Shaping a minibinder against an EthD family reductase

A threonine sits in a loop of this target, an EthD family reductase, with an aspartate next to it and a patch of greasy side chains nearby. The starting design, a 92-residue helical minibinder, met it with a glutamate, a leucine and a lysine. All structures and binding effects here were computed, and none was measured.

Target sequence: MAKGVFLAFSNAANDQVHEEYNEWYDNVHMKEVLALPGVISARRFKLANAQIMPGDDAGGRNYLALYEVEVENWEDLARVQQQGFADGNITINTDLLQLDPMVQTMVFEEITAETRG

Starting binder: MSEEKYKEIKENFDKLEKIIEKSGDEDEREIAEKARKLALEDDEDNRKAVEGGLFLLLMLVEGNYIKGELDEEEADEAKKLIKKLLKLIKEQ

Co-folded model of the target and the binder:
């Protein structure tokens, strides 16, 4: 078993739908992803109002979904996500989710963990 | 759905699948074929799967462009077709 994180950087489709986008994300989309095999936990974040590099804007993507994952291999995680979209088990609402710039996703394998202690 | 809308959906999928076939990814073709079948069945219960499948195809087209398996013109046309299909599906 390998541990890691699945990250999804995205934005609301326009300035008028942030509240509805976040409500859909929290109450529908995030729960559907959390129900996938290997997904342990989910947290969501909004881009903070200050960055170490002034002007960093996350490529225009104001929101981050972070999922802790534990899988036998990374291809299985990719496959179940793709199947979830194609089967309708993971909902995408293209009236609420910005398509340009497209969501950016990335999976990272954990290599070091340490807790303040 | 109207006969005219059915034909429009079918024609846009035909064009999209032709572009996808050039990139050669078997999984991508299967995703597109399933989305087409579900869209043409005109069943409201299929709406989530069609929208999800089209969204996934949009991501895969961008990936193929980045990998050099589609040129800029092919990728732009595929994205345009997918967005048009998304609009048509939501109008059902």
């Amino acid at each position: 078993m390998a541990k890691g994180v699945f990250l999804a950087f995205s934005n609301a489709a326009n300035d008028q739908v942030h509240e509805e986008y976040n409500e859909w994300y929290d109450n529908v989309h995030m729960k559907e992803v959390l129900a996938l095999p290997g997904v342990i936990s989910a947290r969501r974040f909004k881009l903070a109002n200050a960055q170490i590099m002034p002007g960093d804007d996350a490529g225009g993507r104001n929101y981050l979904a972070l999922y802790e994952v534990e899988v036998e291999n990374w291809e299985d995680l990719a496959r179940v996500q793709q199947q979830g979209f194609a089967d309708g088990n993971i909902t995408i609402n293209t009236d609420l989710l910005q398509l340009d710039p497209m969501v950016q996703t990335m999976v990272f394998e954990e290599i070091t963990a340490e807790t303040r202690g | 759905m109207s006969e005219e809308k059915y034909k429009e959906i079918k024609e846009n999928f035909d064009k999209l699948e032709k572009i996808i076939e050039k990139s050669g990814d078997e999984d991508e073709r299967e995703i597109a074929e399933k989305a087409r079948k579900l869209a043409l069945e005109d069943d409201e219960d299929n709406r989530k799967a069609v929208e999800g499948g089209l969204f996934l195809l949009l991501m895969l087209v961008e990936g193929n462009y980045i990998k050099g398996e589609l040129d800029e013109e092919e990728a732009d046309e595929a994205k345009k077709l997918i967005k048009k299909l998304l609009k048509l599906i939501k109008e059902q």

Each mutant was built on the best design so far, called the reference, and compared with it. Swaps were always in the binder.

The first mutant was A49H+E51H+G53M. A49 had rested against target D87, E51 had hydrogen-bonded to the backbone and side chain of that threonine, T94, and G53 had grazed target F85 and A86. Engineered into the reference, the swaps loosened predicted binding. H49 gained a bond to the target backbone at D87 and M53 leaned on A86, but H51 lost the bonds to T94, a plausible part of the cost.

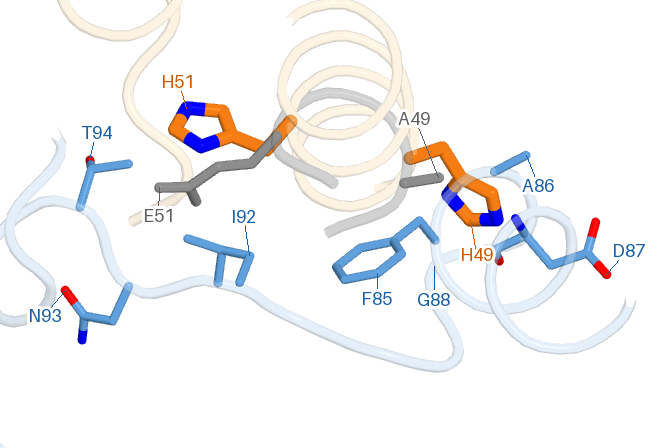
A49H and E51H near target D87, I92 and T94, with old side chains gray, new ones orange and target residues blue. Throughout, dashed lines are the polar contacts of just the one model drawn; the text goes by what most predictions agree on, which may be fewer bonds.

L86A shortened a leucine in the fourth helix that lay against target T94. Basically, it pushed predicted binding downward. The alanine made no lasting contact, which suggests that nonpolar cover for the threonine counted alongside its hydrogen bonds.

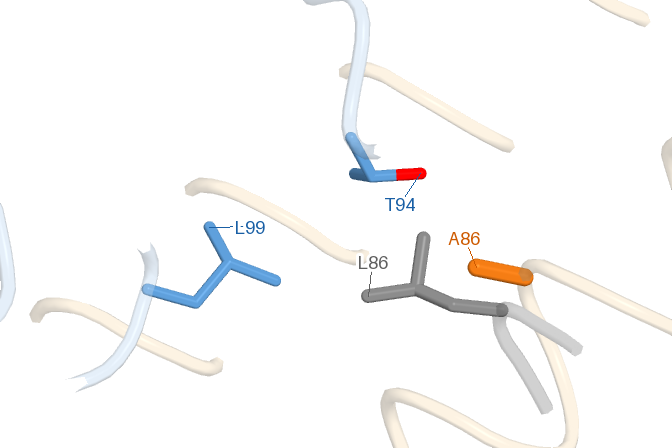
L86A beside target T94 and L99.

E51D+L86R+K90G changed the residues surrounding target T94, including K90, which had hydrogen-bonded to it and formed a salt bridge with target D95. The modelled result: binding far down against the reference. R86 still touched T94, but D51 and G90 held nothing. Aspartate keeps glutamate's charge with less reach, and glycine has no side chain, so the polar grip on this loop probably failed.

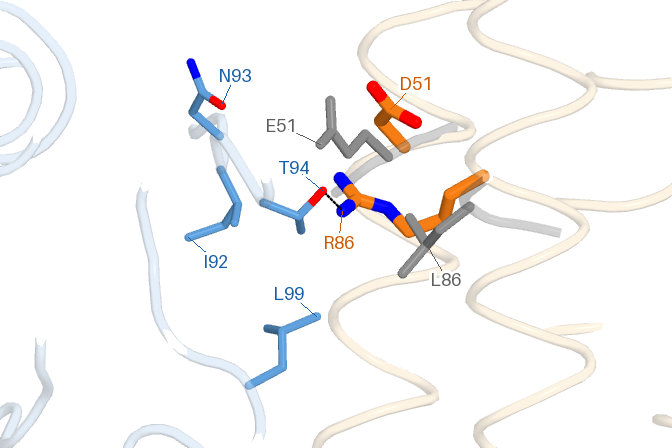
E51D and L86R around target I92, N93 and T94.

In K34R+E51P+L56Q, the old lysine had paired with target D87, the glutamate had bonded to target T94, and the leucine had covered target Q82 and F85. With the binder so modified, computed affinity fell steeply. R34 and Q56 kept their partners, but both P51 and the binder's K90 were left without bonds to T94. Proline may also have strained the third helix.

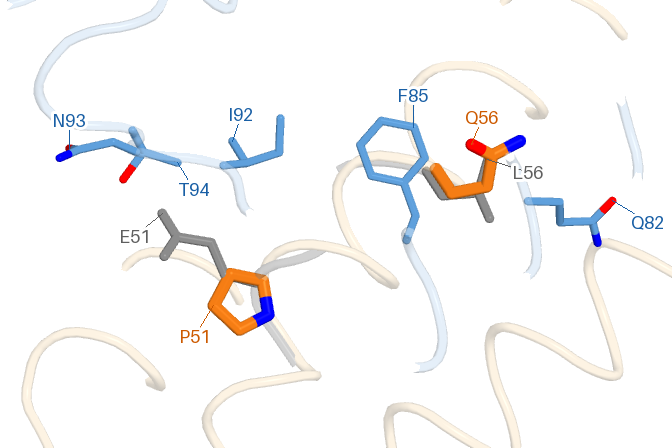
L56Q and E51P with target Q82, F85, I92 and T94.

A49V+G52D+L58M altered the third helix, where A49 met target D87, G52 skimmed target F85, and L58 lay on target L99 and M102. It was likely a major setback. The binder could not be placed reliably on the target, so there were no new contacts to read. One guess is that a charged aspartate fitted poorly beside the ring of F85.

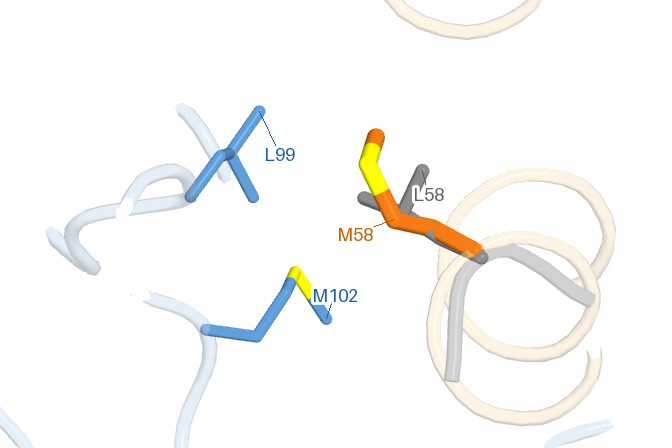
L58M beside target L99 and M102.

F55I replaced a ring nestled among target F85, I92, L97, L99, M102 and V103. Per the model, it probably lowered affinity. Isoleucine reached only F85, I92 and M102, and the binder's E51 came away from target T94. Being hydrophobic was apparently not enough, since this broad patch seemed to need the span of the ring.

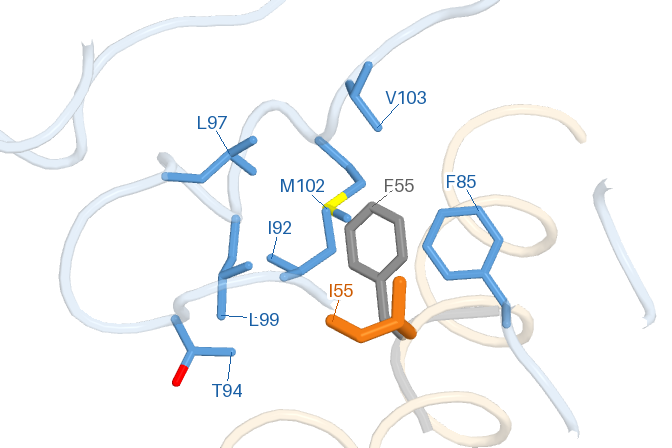
F55I among target F85, I92, L97, L99, M102 and V103.

E8L+G53S+L60W involved lightly engaged positions. E8, in the first helix, had no regular partner on the target, G53 grazed target F85 and A86, and L60 just reached target Q82. Built into the reference, the swaps tightened predicted binding, and all were carried forward. W60 now lay against Q82, while L8 and S53 added no contacts and the binder's M59 left target V103. A flat indole suits a glutamine side chain, making tryptophan a plausible contributor, but it was never tested alone.

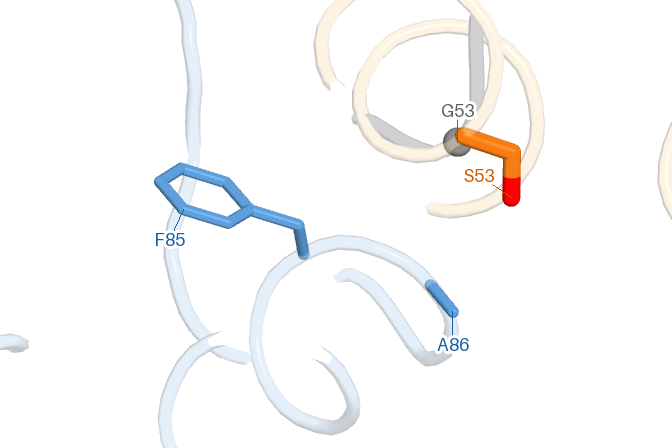
G53S next to target F85 and A86.

E51S+F55M+M59Q exchanged the glutamate on target T94, the ring in the hydrophobic patch and a methionine on target M102. Together they pushed modelled binding downward. Q59 stayed on M102, but S51 fell short of T94 and M55 held only target I92 and L99. Either loss could have mattered.

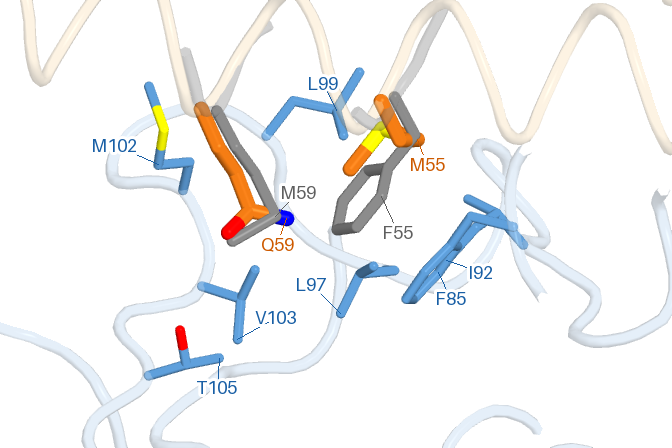
F55M and M59Q facing target F85, I92, L99 and M102.

K34R changed only the second-helix lysine that formed a salt bridge with target D87. The prediction: binding about flat against the reference. Arginine kept the bridge and added a hydrogen bond to the backbone of target A86. Either positive side chain seemed to serve, and an extra bond need not pay when water offers a similar one. The lysine stayed.

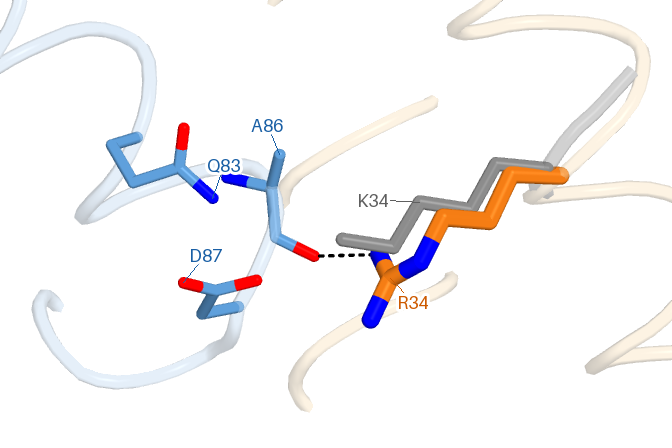
K34R near target Q83, A86 and D87.

I31Y, also in the second helix, replaced an isoleucine that only brushed target A86. With this modification, predicted affinity rose, and the mutant became the reference. Tyrosine settled against target Q82 and A86. Nearby, the binder's S53 gained a hydrogen bond to the backbone of A86, and its L56 made contact with target F85. The larger ring probably filled a gap and helped seat its neighbours.

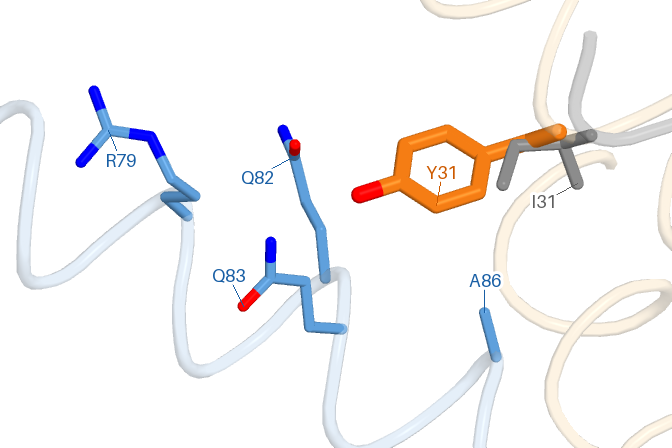
I31Y alongside target R79, Q82, Q83 and A86.

K10V+K34R+K37R changed three lysines, of which only K34, paired with target D87, had a steady role at the interface. It was likely a setback. R34 again bonded to the backbone of target A86, while the binder's Y31 slipped off target Q82. Since K34R alone had been neutral before the tyrosine arrived, the cost may have come from the other swaps or from that new neighbour.

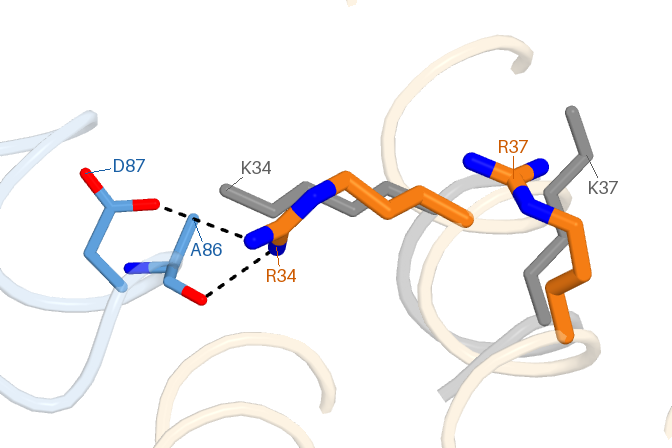
K34R and K37R near target A86 and D87.

D71S removed a negative charge from a binder loop position that did not engage the target. Per the model, it probably left affinity much as it was. Serine made no contact either, as expected so far from the interface, and it was not kept.

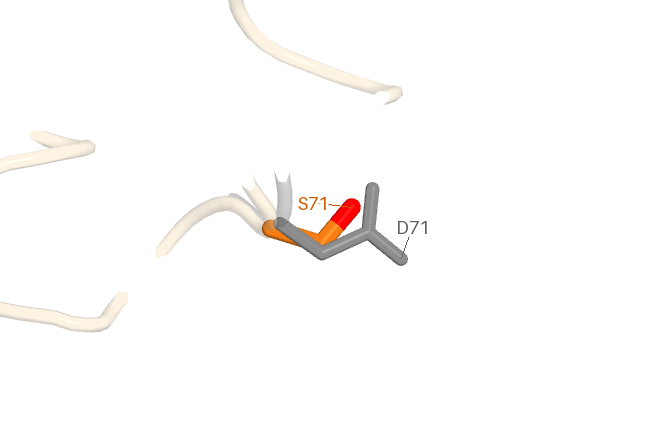
D71S, with no target residue close enough to draw.

L58A trimmed the leucine lying on target L99 and M102. Introduced into the reference, it roughly preserved predicted binding. Alanine still touched M102, while the binder's M59 picked up target T105 and its E62 picked up M102. These may have offset the loss of L99. The reference retained its leucine.

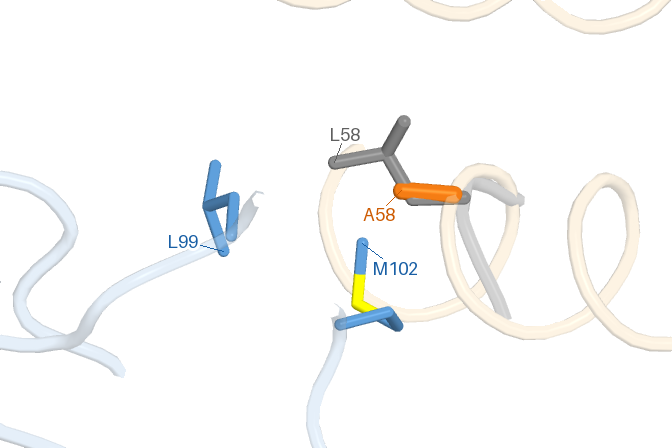
L58A beside target L99 and M102.

Y31W+S53A+L58V changed the tyrosine on target Q82 and A86, the serine bonded to A86, and that same leucine on target L99 and M102. The combination drove computed binding sharply downward. W31 held Q82 but lost A86, A53 had no hydroxyl to offer, and the binder's W60 left Q82. V58 kept only M102, as the tolerated alanine had, so the disruption around Q82 and A86 looked the likelier cause.

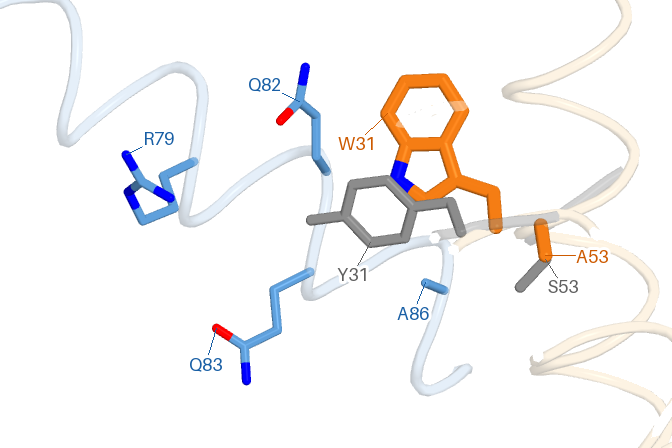
Y31W and S53A with target Q82, Q83 and A86.

In Y31V+A35V+E51Q, the tyrosine had covered target Q82 and A86, A35 had no stable partner, and the glutamate had held target T94. The model's verdict: binding down against the reference. Neither valine engaged the target, and Q51 merely skimmed target I92. The binder's K90 also lost its bond to T94. Glutamine matches glutamate in length, so the carboxylate may have been what the loop needed, though losing the tyrosine clouded the comparison.

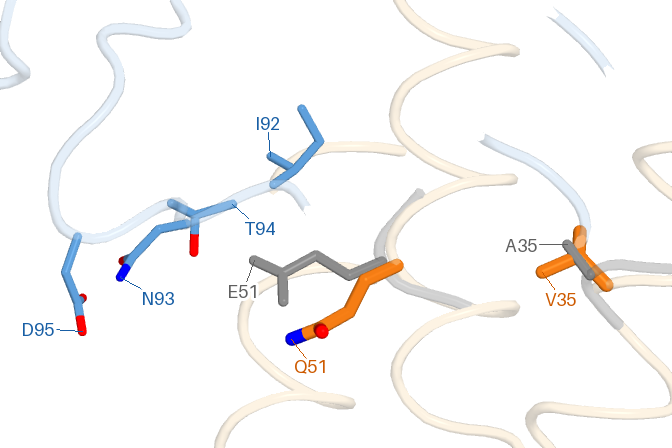
E51Q and A35V, with target I92, N93, T94 and D95.

A49E replaced the small alanine resting against target D87. With this swap in the binder, expected affinity fell. Glutamate still touched D87, but brought one negative charge close to another. Repulsion was the simplest explanation, and a new bond from the binder's K34 to the backbone of target A86 evidently did not make up for it.

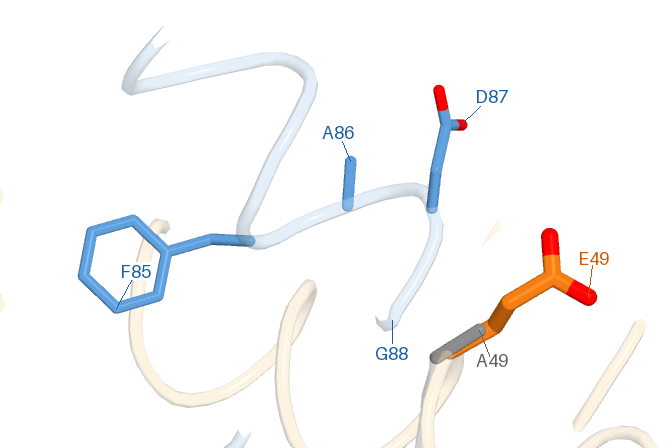
A49E near target A86, D87 and G88.

Y31F+A49V+E51A altered the residues on target Q82 and A86, on target D87 and on target T94, respectively. It was likely a large step backward. F31 kept only A86, V49 sat loosely near D87, and A51 lost T94 altogether. The binder's S53 also gave up its backbone bond. With several regions weakened at once, no single swap could take the blame.

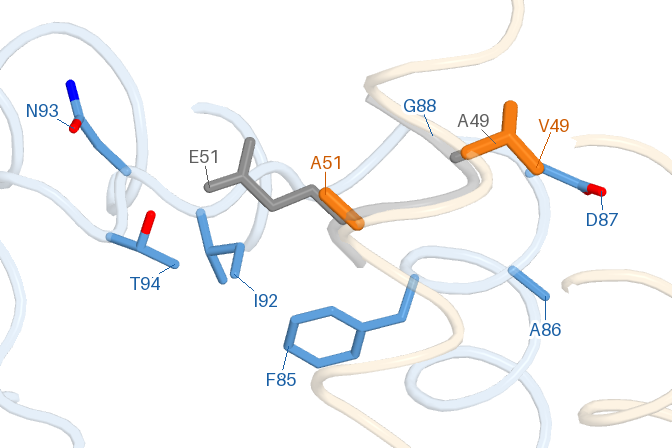
A49V and E51A with target D87, G88, I92 and T94.

L38I+A49T+K90H changed a leucine that grazed target A86, the alanine on target D87, and the lysine linking target T94 and D95. Per the model, it probably lowered affinity a great deal. I38 lost touch and T49 made only glancing contact. H90 bonded to T94 but formed no salt bridge, consistent with histidine being mostly uncharged. The binder's unchanged E51 also lost its bonds to T94, hinting that the contacts on this loop depended on one another.

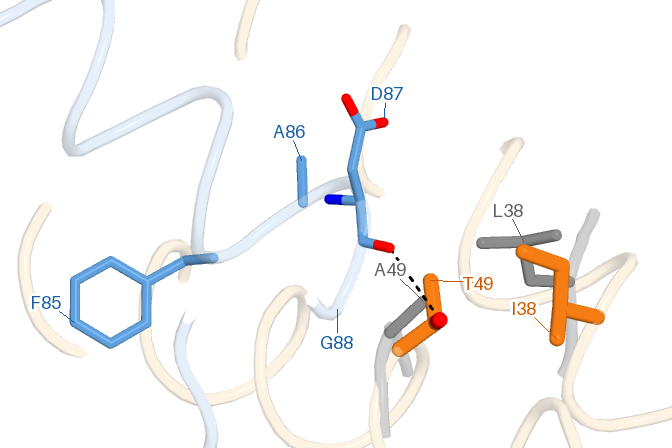
A49T and L38I near target F85, A86, D87 and G88.

The best design overall was E8L+I31Y+G53S+L60W. It was predicted to bind far better than the start, and its interface was modelled with confidence.

Final binder: MSEEKYKLIKENFDKLEKIIEKSGDEDEREYAEKARKLALEDDEDNRKAVEGSLFLLLMWVEGNYIKGELDEEEADEAKKLIKKLLKLIKEQ

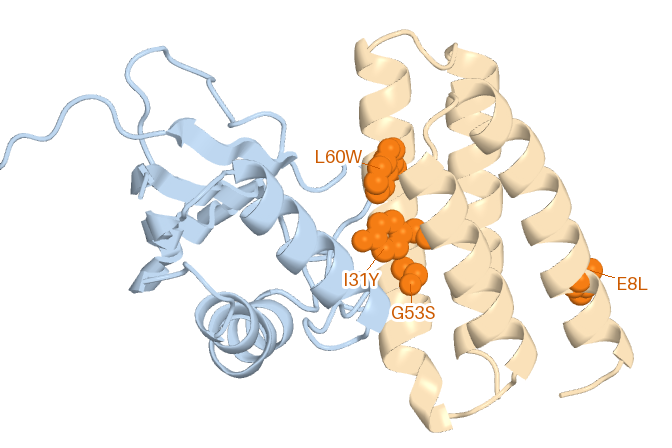
The final complex, with the target pale blue, the binder pale orange and side chains that differ from the start as orange spheres.

The predictions favored a binder that covered the target's hydrophobic patch and gripped the loop beside it. At binder position 55, phenylalanine spanned target F85, I92, L97, L99, M102 and V103, a reach that neither isoleucine nor methionine matched. Around target T94 and D95, the preferred set was a glutamate at 51 to accept hydrogen bonds, a leucine at 86 for nonpolar cover and a lysine at 90 for the salt bridge. Every mutant that replaced E51 fared worse, although each carried other swaps too.

Along the target helix bearing Q82, A86 and D87, the predictions favored tyrosine at binder position 31, the only gain traced to a single swap, supported by tryptophan at 60 and a serine hydroxyl at 53. Target D87 was best met by a positive charge at 34 and a small alanine at 49, while binder positions 58 and 71 each tolerated a smaller residue. The changes to avoid, by these predictions, were an acid facing D87, less bulk at 55 or 86, and anything that undid the hydrogen bonds to the target's T94.